The target is a bacterial signal transduction histidine kinase dimerisation/phosphoacceptor domain-containing protein.

Target sequence: MRSQVPFPPLHTDPRQMDQPADLGPLFHRLNNQLGIILANAELLEAKLTDDASSSRASQIVSSAVEAISAVRDIRSNFRDK

Starting nanobody, numbered sequentially along its chain: QLQLVESGGGLVQPGGSLRLSCEASGFSVSSHAMYWYRQAPGKQRELVAFITAAGGTSYADSVKGRFTISRDNAKNTVYLQMNSLRPEDTAIYYCVTVAYYDDELDVYWGKGTPVTVSS

Backbone model:
């Protein structure tokens, strides 16, 4: 196991609402999981030979892409607006 | 730098055909899923078709049987063959991919190529 990095200091300004869960790391983690879903769905489609299963794999690919796009749109609303 | 450049749009009569091209640079189209989106004036963008790295294809119901997505790995280019065009196909068409940049996964868009289907 690796040593844990020391805690950052506690926030003392309640109006900042520096949320304990800074959203940047959460968006990064969600995108990484969507990337894994996308990659596995593409690998499944490459192996599948029946139309119904191949179509389901293609739908998962499409949904993963749309989810990544949605995460970017959400992130943009927090950063730019 | 990852880039997508669409071409081949234009004015066409109903029932006509166009072939859109998307030339990619900074990555290989053979190793990425490639997508075509379109956006009509006043509407949200919609996914039209995609081709996976393995060559699987999918189409929106509105274009099935009329549009064909394909790719030429030697030219690093993806195509959208559009047949039996209708006025409702009028839109700006975008080439899209998903890739990592600086360890962040993101969706990359071309500039778009306009298609107008009108008498």
């Amino acid at each position: 196991m690796r040593s844990q990095v020391p805690f950052p200091p506690l926030h003392t300004d309640p109006r900042q609402m520096d949320q304990p869960a800074d959203l940047g790391p959460l968006f990064h983690r969600l995108n990484n999981q969507l990337g894994i879903i996308l990659a596995n769905a593409e690998l499944l489609e490459a192996k599948l030979t029946d139309d119904a299963s191949s179509s389901r794999a293609s739908q998962i690919v499409s949904s993963a892409v749309e989810a990544i796009s949605a995460v970017r749109d959400i992130r943009s609303n927090f950063r730019d607006k | 730098q990852l880039q997508l450049v669409e071409s081949g749009g234009g004015l066409v009569q109903p029932g006509g055909s166009l072939r859109l091209s998307c030339e990619a640079s900074g990555f290989s189209v053979s190793s990425h899923a490639m997508y075509w989106y379109r956006q009509a004036p006043g509407k949200q963008r919609e996914l039209v078709a995609f081709i996976t790295a393995a060559g699987g294809t999918s189409y929106a119901d509105s274009v099935k049987g009329r549009f064909t997505i394909s790719r030429d790995n030697a030219k690093n280019t993806v195509y959208l063959q559009m047949n039996s065009l209708r006025p409702e196909d009028t839109a700006i068409y975008y080439c899209v991919t998903v890739a990592y940049y600086d360890d962040e996964l993101d969706v990359y868009w071309g500039k778009g190529t306009p298609v107008t289907v009108s008498s």

All structures and effects described here come from comparing computed predictions, not from measurements.

## Step 1: Positions 56, 57 and 107

The binder takes three substitutions: Gly56 to Ser, Thr57 to Ala and Val107 to Ala. In CDR2, Gly56 and Thr57 graze target Glu45. In CDR3, Val107 rests against target Ile68 and Ser69, and its backbone hydrogen-bonds to Arg72.

The variant ranks lower than its parent, the starting design, and is set aside. It has no reliable modelled placement, so the loss cannot be traced to any one substitution.

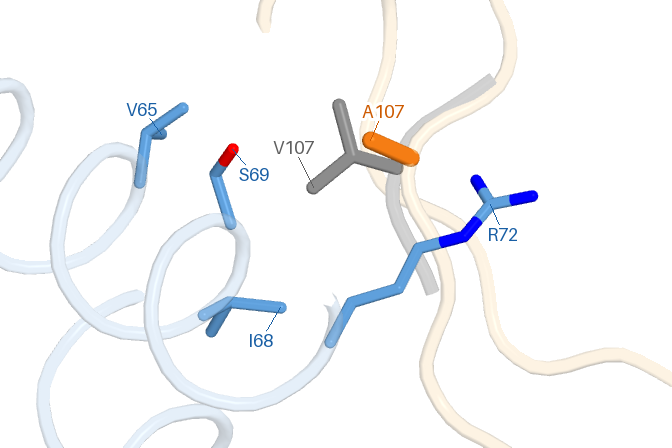
Val107 to Ala is laid onto the parent's pose, with the old side chain gray, the new one orange, and target Val65, Ile68, Ser69 and Arg72 blue. In every panel, a dashed line is a polar contact in that particular model; the description keeps to bonds found in a majority of the models.

## Step 2: Positions 35 and 56

Tyr35 to Val is paired with Gly56 to Asp. Tyr35, in CDR1, covers target Val61 and Val65, while Gly56 lies beside target Glu45.

Predicted binding is much weaker, and the complex is uncertain. Valine may be too short to cover the hydrophobic patch, and aspartate may repel Glu45.

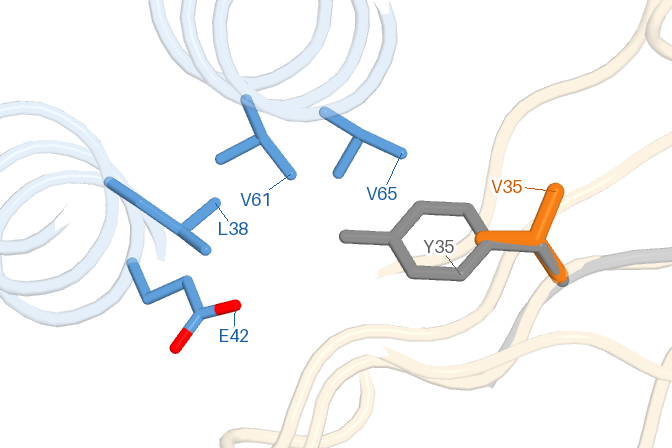
Tyr35 to Val is overlaid on the parent's pose near target Glu42, Val61 and Val65.

## Step 3: Positions 35 and 52

Tyr35 to Val now comes with Thr52 to Asn. The tyrosine lies on the target's valines, and Thr52, in CDR2, leans on target Glu42.

This variant ranks far lower, with no dependable pose. Two losses sharing a substitution cast suspicion on removing the aromatic ring, though neither isolates it.

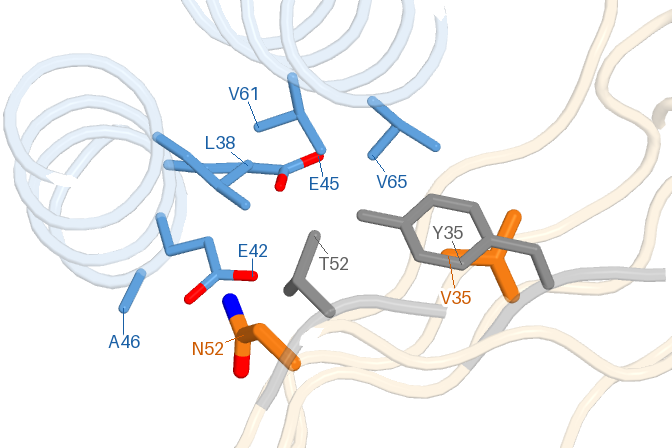
Thr52 to Asn and Tyr35 to Val appear with target Glu42, Glu45, Val61 and Val65.

## Step 4: Positions 58, 98 and 100

The substitutions are Ser58 to Thr, Val98 to Ile and Tyr100 to Trp. Binder Ser58 brushes the target's own Ser58. In CDR3, Val98 sits against target Leu38 and Tyr100 just reaches target Asn32.

Predicted binding weakens sharply, and the new contacts cannot be read reliably. Every side chain grows, so crowding is one possible cause.

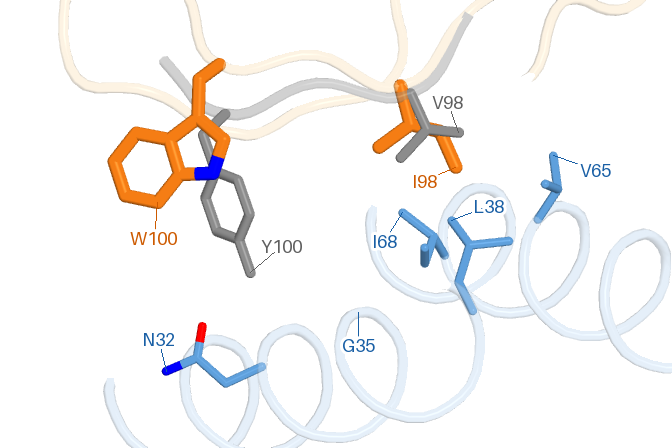
Val98 to Ile and Tyr100 to Trp are laid onto the parent's pose near target Asn32 and Leu38.

## Step 5: Position 33

Ala33 to Ser adds a hydroxyl in CDR1, where alanine makes only glancing contact with target Glu42.

The design ranks far higher and becomes the parent. Ser33 hydrogen-bonds to Glu42, and the likely benefit is a donor for that carboxylate with little added bulk.

Contacts also shift elsewhere. Binder Tyr37 gains a hydrogen bond to target Ser62, and binder Lys64 a salt bridge with target Asp51. Binder Phe50 trades target Ser58 for Glu42, while binder Leu105 leaves target Ile68.

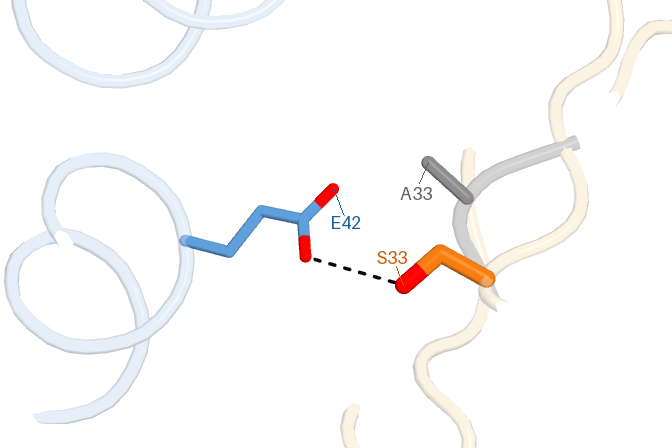
Ala33 to Ser is shown beside target Glu42.

## Step 6: Position 103

Asp103 to Gly removes an acidic CDR3 side chain that skims target His28.

The ranking is essentially unchanged, and the parent stays. Glycine keeps the same marginal contact, suggesting that the aspartate contributes little.

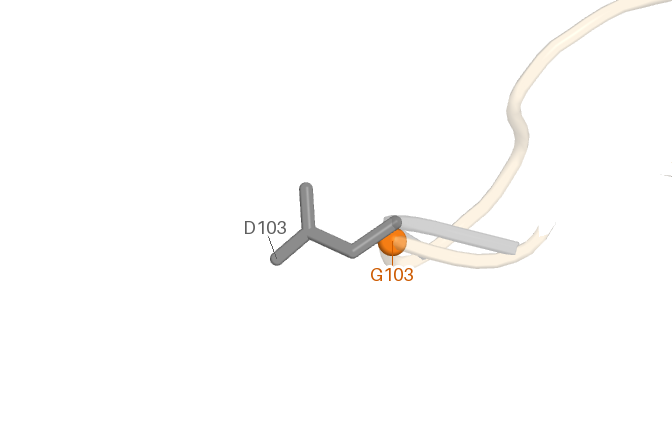
Asp103 to Gly is shown with no target residue close enough to draw.

## Step 7: Positions 33, 35 and 100

This step combines Ser33 to Asp, Tyr35 to Trp and Tyr100 to Val. In the parent, Ser33 and Tyr35 both hydrogen-bond to target Glu42, Tyr35 still covers the target's valines, and Tyr100 hydrogen-bonds to target Asn32.

Predicted binding is far weaker, and no trustworthy pose emerges. Aspartate would put a negative charge beside Glu42, and all three hydroxyls are gone; either effect could contribute.

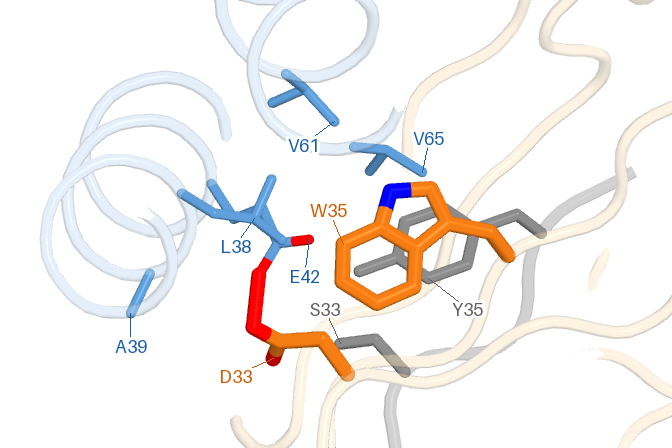
Tyr35 to Trp and Ser33 to Asp appear with target Leu38, Glu42, Val61 and Val65.

## Step 8: Position 35

Tyr35 to Arg, alone, replaces the residue that links target Glu42 with Val61 and Val65.

The variant ranks much lower. Arginine keeps only the Val65 contact and, despite its charge, forms no salt bridge with Glu42. Binder Tyr37 also loses target Ser62 and Val65, and binder Arg45 loses its packing against target Glu66. Tyrosine probably suits this mixed surface because it offers a ring to the valines and a hydroxyl to the acid.

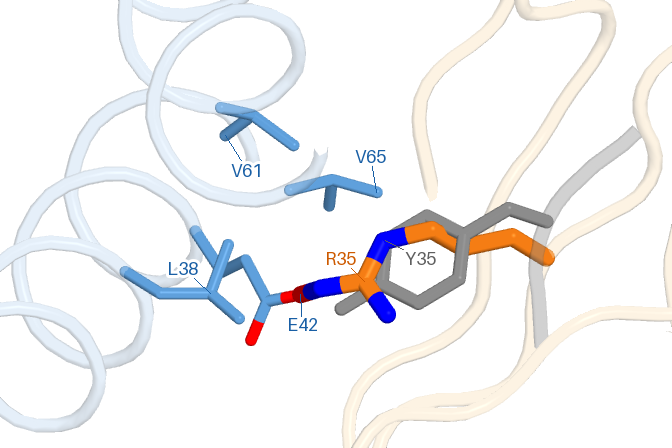
Tyr35 to Arg is shown among target Leu38, Glu42, Val61 and Val65.

## Step 9: Positions 50, 103 and 106

Phe50 to Leu joins Asp103 to Pro and Asp106 to Tyr. Phe50, in CDR2, lies against target Glu42 and Val61. Asp103 grazes target His28, and Asp106 forms a salt bridge with target Arg72.

Predicted binding drops steeply, leaving the binder's placement unclear. The lost charge pair, the missing ring at 50 and a loop constrained by proline are all plausible causes.

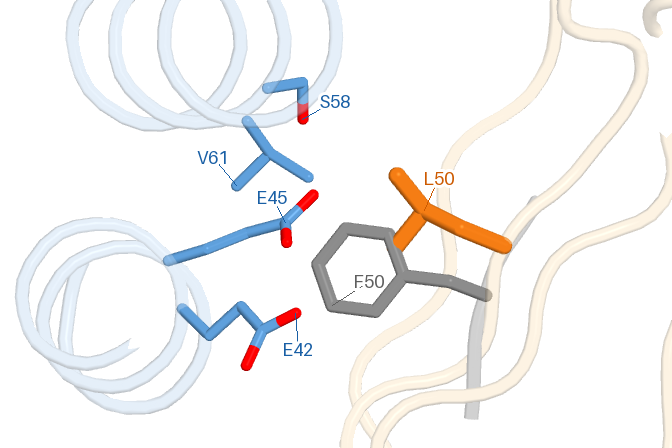
Phe50 to Leu appears with target Glu42, Glu45, Ser58 and Val61.

## Step 10: Positions 50 and 98

Here Phe50 to Leu accompanies Val98 to Leu. Phe50 contacts target Glu42 and Val61, and Val98 contacts target Leu38.

The pair ranks far below the parent. Leu50 keeps Val61 but loses Glu42, while Leu98 adds target Val65. Packing also disappears between binder Arg45 and target Glu66, and between binder Leu105 and target Asn31. Both substitutions are hydrophobic, so shape probably matters, though their effects cannot be separated.

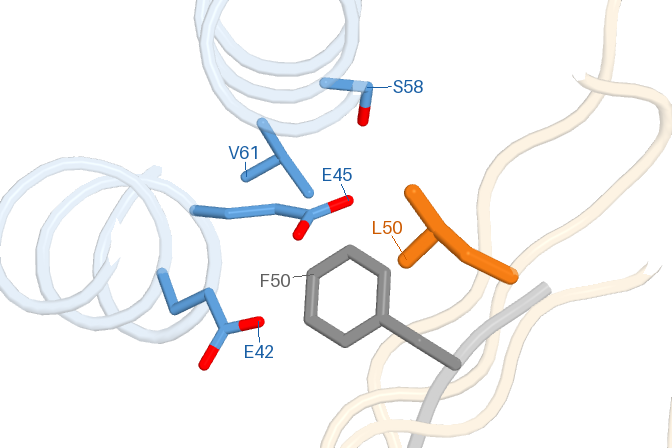
Phe50 to Leu is drawn beside target Glu42, Glu45, Ser58 and Val61.

## Step 11: Positions 105 and 107

CDR3 receives Leu105 to Tyr and Val107 to Ala. Leu105 holds target Asn31 through packing and a backbone hydrogen bond, and Val107 sits against target Val65, Ile68 and Ser69.

Predicted binding is stronger, and both substitutions carry forward. Tyr105 retains Asn31 and reaches target Gly35. Ala107 keeps Ile68 and Ser69, and its backbone bonds to target Arg72. Binder Tyr37 and Trp109 now meet target Glu66 and binder Val98 meets Ile68, although binder Lys64 loses its salt bridge.

The smaller alanine may let the target helix settle closer, but neither substitution is tested alone. Its presence in step 1 shows that a losing combination need not rule out each member.

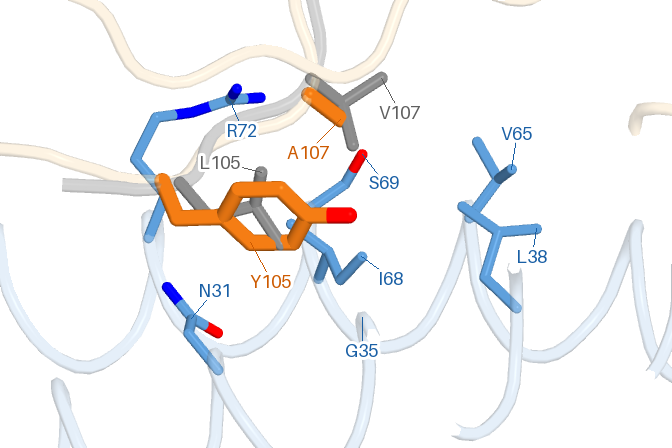
Val107 to Ala and Leu105 to Tyr appear with target Asn31, Gly35, Ile68, Ser69 and Arg72.

## Step 12: Position 102

Asp102 to Arg reverses the charge of a CDR3 residue with no lasting target contact.

The variant ranks about level with the parent and is not kept. Arginine finds no steady partner either, which probably explains the indifference.

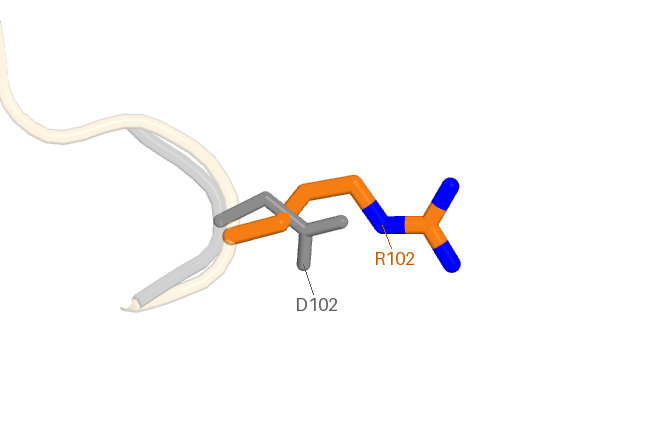
Asp102 to Arg is shown with no target residue within drawing range.

## Step 13: Positions 96 and 108

Val96 to Thr and Tyr108 to Pro alter opposite ends of CDR3, where the old residues lightly touch target Val65 and Arg72, respectively.

Predicted binding is much weaker. The binder adopts a different pose, and neither new residue holds a steady target contact. These positions may support the loop's shape, which proline in particular could distort by restricting the backbone.

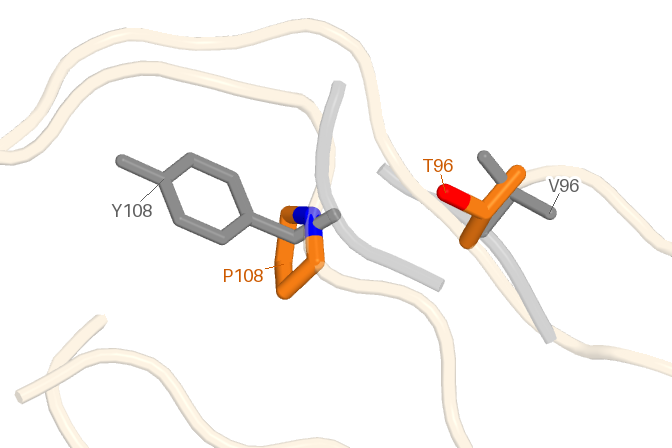
Val96 to Thr and Tyr108 to Pro are shown with the old binder laid onto the new pose and no target residue near enough to draw.

## Step 14: Positions 33 and 108

Ser33 to Gly and Tyr108 to Phe each remove a hydroxyl. Ser33 hydrogen-bonds to target Glu42, whereas Tyr108 only brushes target Arg72.

The result ranks far lower. Gly33 scarcely reaches Glu42, and Phe108 stays marginal. Binder Phe50 slips from Glu42 to target Ser58, binder Trp109 leaves target Glu66, and binder Tyr105 picks up target Asn32. The lost serine bond is the likeliest cause, perhaps compounded by glycine's flexibility, though Phe108 may contribute.

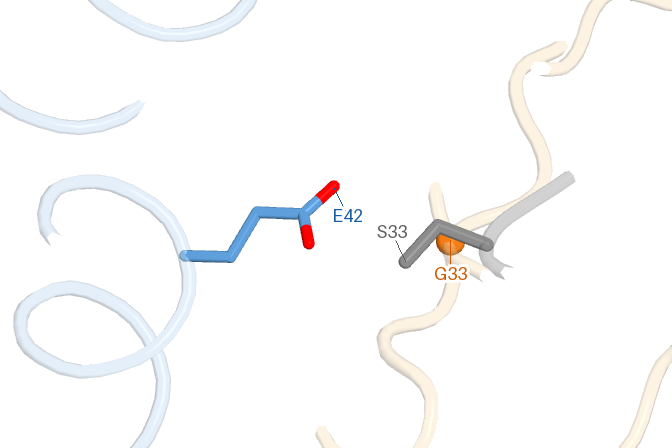
Ser33 to Gly appears next to target Glu42.

## Step 15: Position 33

Ser33 to Ala restores the starting residue in place of the serine bonded to target Glu42.

Predicted binding is weaker, so serine stays. Alanine makes only faint contact with Glu42, and no other contacts change. Together with step 5, this points to the hydroxyl itself as the useful feature.

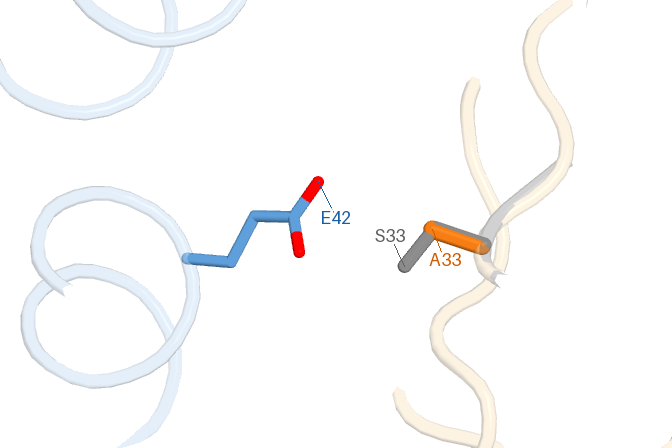
Ser33 to Ala is drawn with target Glu42.

## Step 16: Position 107

Ala107 to Glu introduces a long, charged side chain where alanine sits against target Ile68 and Ser69, its backbone bonded to Arg72.

The design ranks far lower and cannot be placed with confidence. Despite the nearby arginine, the site is probably too tight and too nonpolar for a carboxylate.

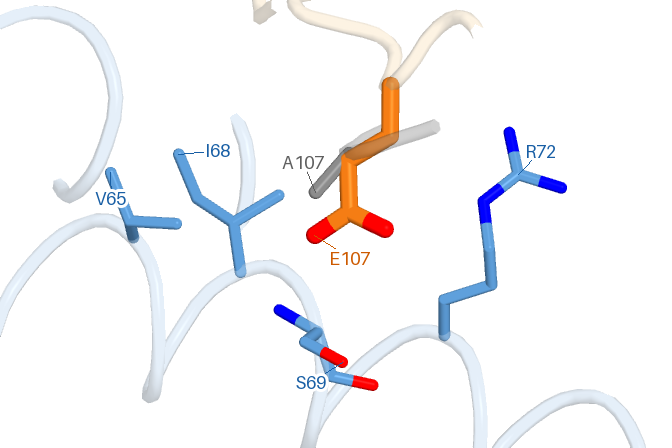
Ala107 to Glu is shown among target Val65, Ile68, Ser69 and Arg72.

## Step 17: Positions 56, 103 and 105

The substitutions are Gly56 to Ser, Asp103 to Gly and Tyr105 to Leu. In this parent, Gly56 and Asp103 have no steady target contact, while Tyr105 touches target Asn31 and Gly35.

This combination ranks higher and becomes the parent. Ser56 grazes target Ala46, Gly103 grazes target His28, and Leu105 gives up Gly35 but keeps the packing and backbone bond to Asn31. Binder Tyr35 and Phe50 gain packing against target Glu42 and Glu45, respectively, and binder Glu104 gains a hydrogen bond to His28.

The new residues' own contacts do not explain the gain, which may come from their neighbours fitting better.

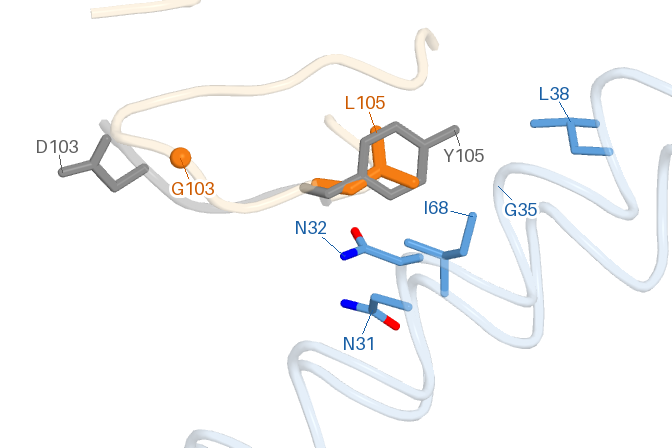
Tyr105 to Leu and Asp103 to Gly appear with target Asn31, Asn32 and Gly35.

## Step 18: Positions 33, 35 and 52

Ser33 to Lys, Tyr35 to Phe and Thr52 to Lys all surround target Glu42. Ser33 and Tyr35 hydrogen-bond to it, and Thr52 rests against it.

Predicted binding is far weaker. Lys33 does form a salt bridge with Glu42, and Lys52 bonds to that residue's backbone. However, Phe35 keeps only target Val61 and Val65, and binder Ala107 loses target Ser69. Long, flexible lysines are costly to strip of water and may be poor replacements for well-placed hydroxyls.

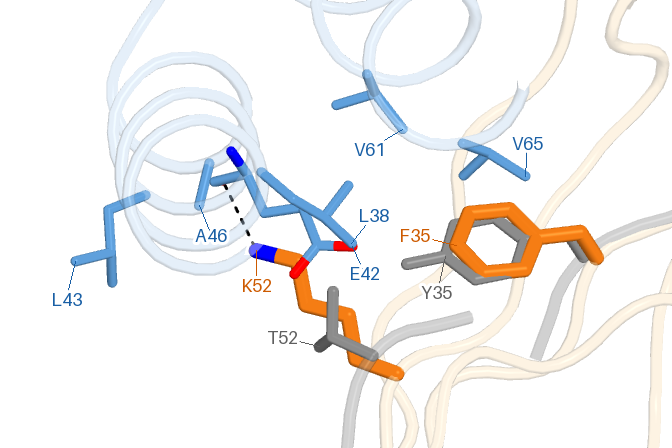
Tyr35 to Phe and Thr52 to Lys are shown with target Glu42, Ala46, Val61 and Val65.

## Step 19: Position 58

Ser58 to Ala removes a binder hydroxyl that now hydrogen-bonds to target Glu45 and target Ser58.

Predicted binding is about the same, and the parent is retained. Alanine loses those bonds but rests against Glu45. Perhaps that packing compensates, or the bonds offer little advantage over bonds to water.

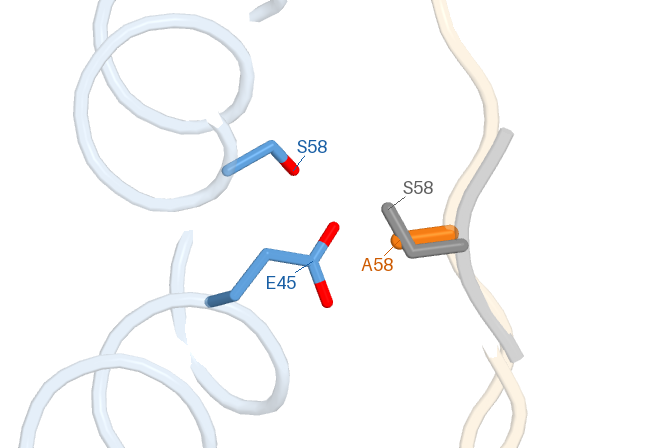
Binder Ser58 to Ala appears beside the target's Glu45 and Ser58.

## The highest-ranked design

The design from step 17 is best overall and ranks far above the start. It carries Ala33 to Ser, Gly56 to Ser, Asp103 to Gly and Val107 to Ala.

Its sequence: QLQLVESGGGLVQPGGSLRLSCEASGFSVSSHSMYWYRQAPGKQRELVAFITAAGSTSYADSVKGRFTISRDNAKNTVYLQMNSLRPEDTAIYYCVTVAYYDGELDAYWGKGTPVTVSS

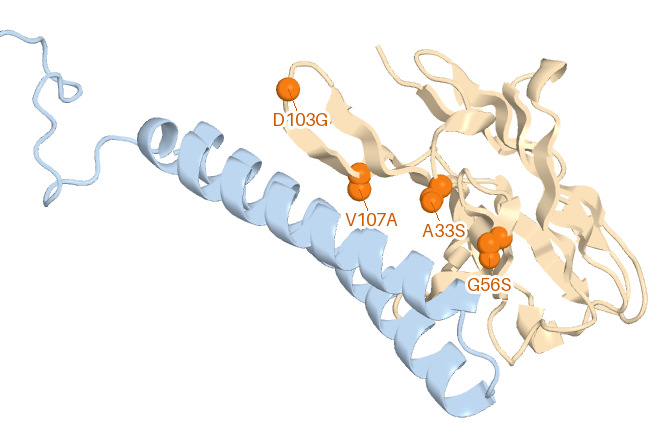
The whole final complex shows the target in pale blue and the binder in pale orange, with side chains that differ from the start as orange spheres.

## What this target wants from a binder

The predictions favor hydroxyl donors around target Glu42. The clearest evidence is for serine at binder position 33 and tyrosine at 35, whose ring also covers target Val61 and Val65. Combined substitutions give less direct support for binder Phe50 and Thr52 beside Glu42, binder Val98 against target Leu38, and a small residue at 107 against target Ile68 and Ser69.

Polar contacts surround this core in the model. Binder Tyr100 and the backbone at 105 bond to target Asn32 and Asn31, and binder Glu104 and Asp106 pair with target Arg75 and Arg72. The binder's framework residues Tyr37, Arg45, Leu47 and Trp109, never substituted here, meet target Ser62, Val65, Glu66 and Ser69.

Binder positions 58, 102 and 103 tolerate the single substitutions tried, and both leucine and tyrosine at 105 appear in improved designs. The predictions disfavor losing the hydroxyl at 33, replacing Tyr35 and putting glutamate at 107. More tentatively, they argue against charged residues at 33, leucine at 50, extra bulk at 98 and proline in CDR3.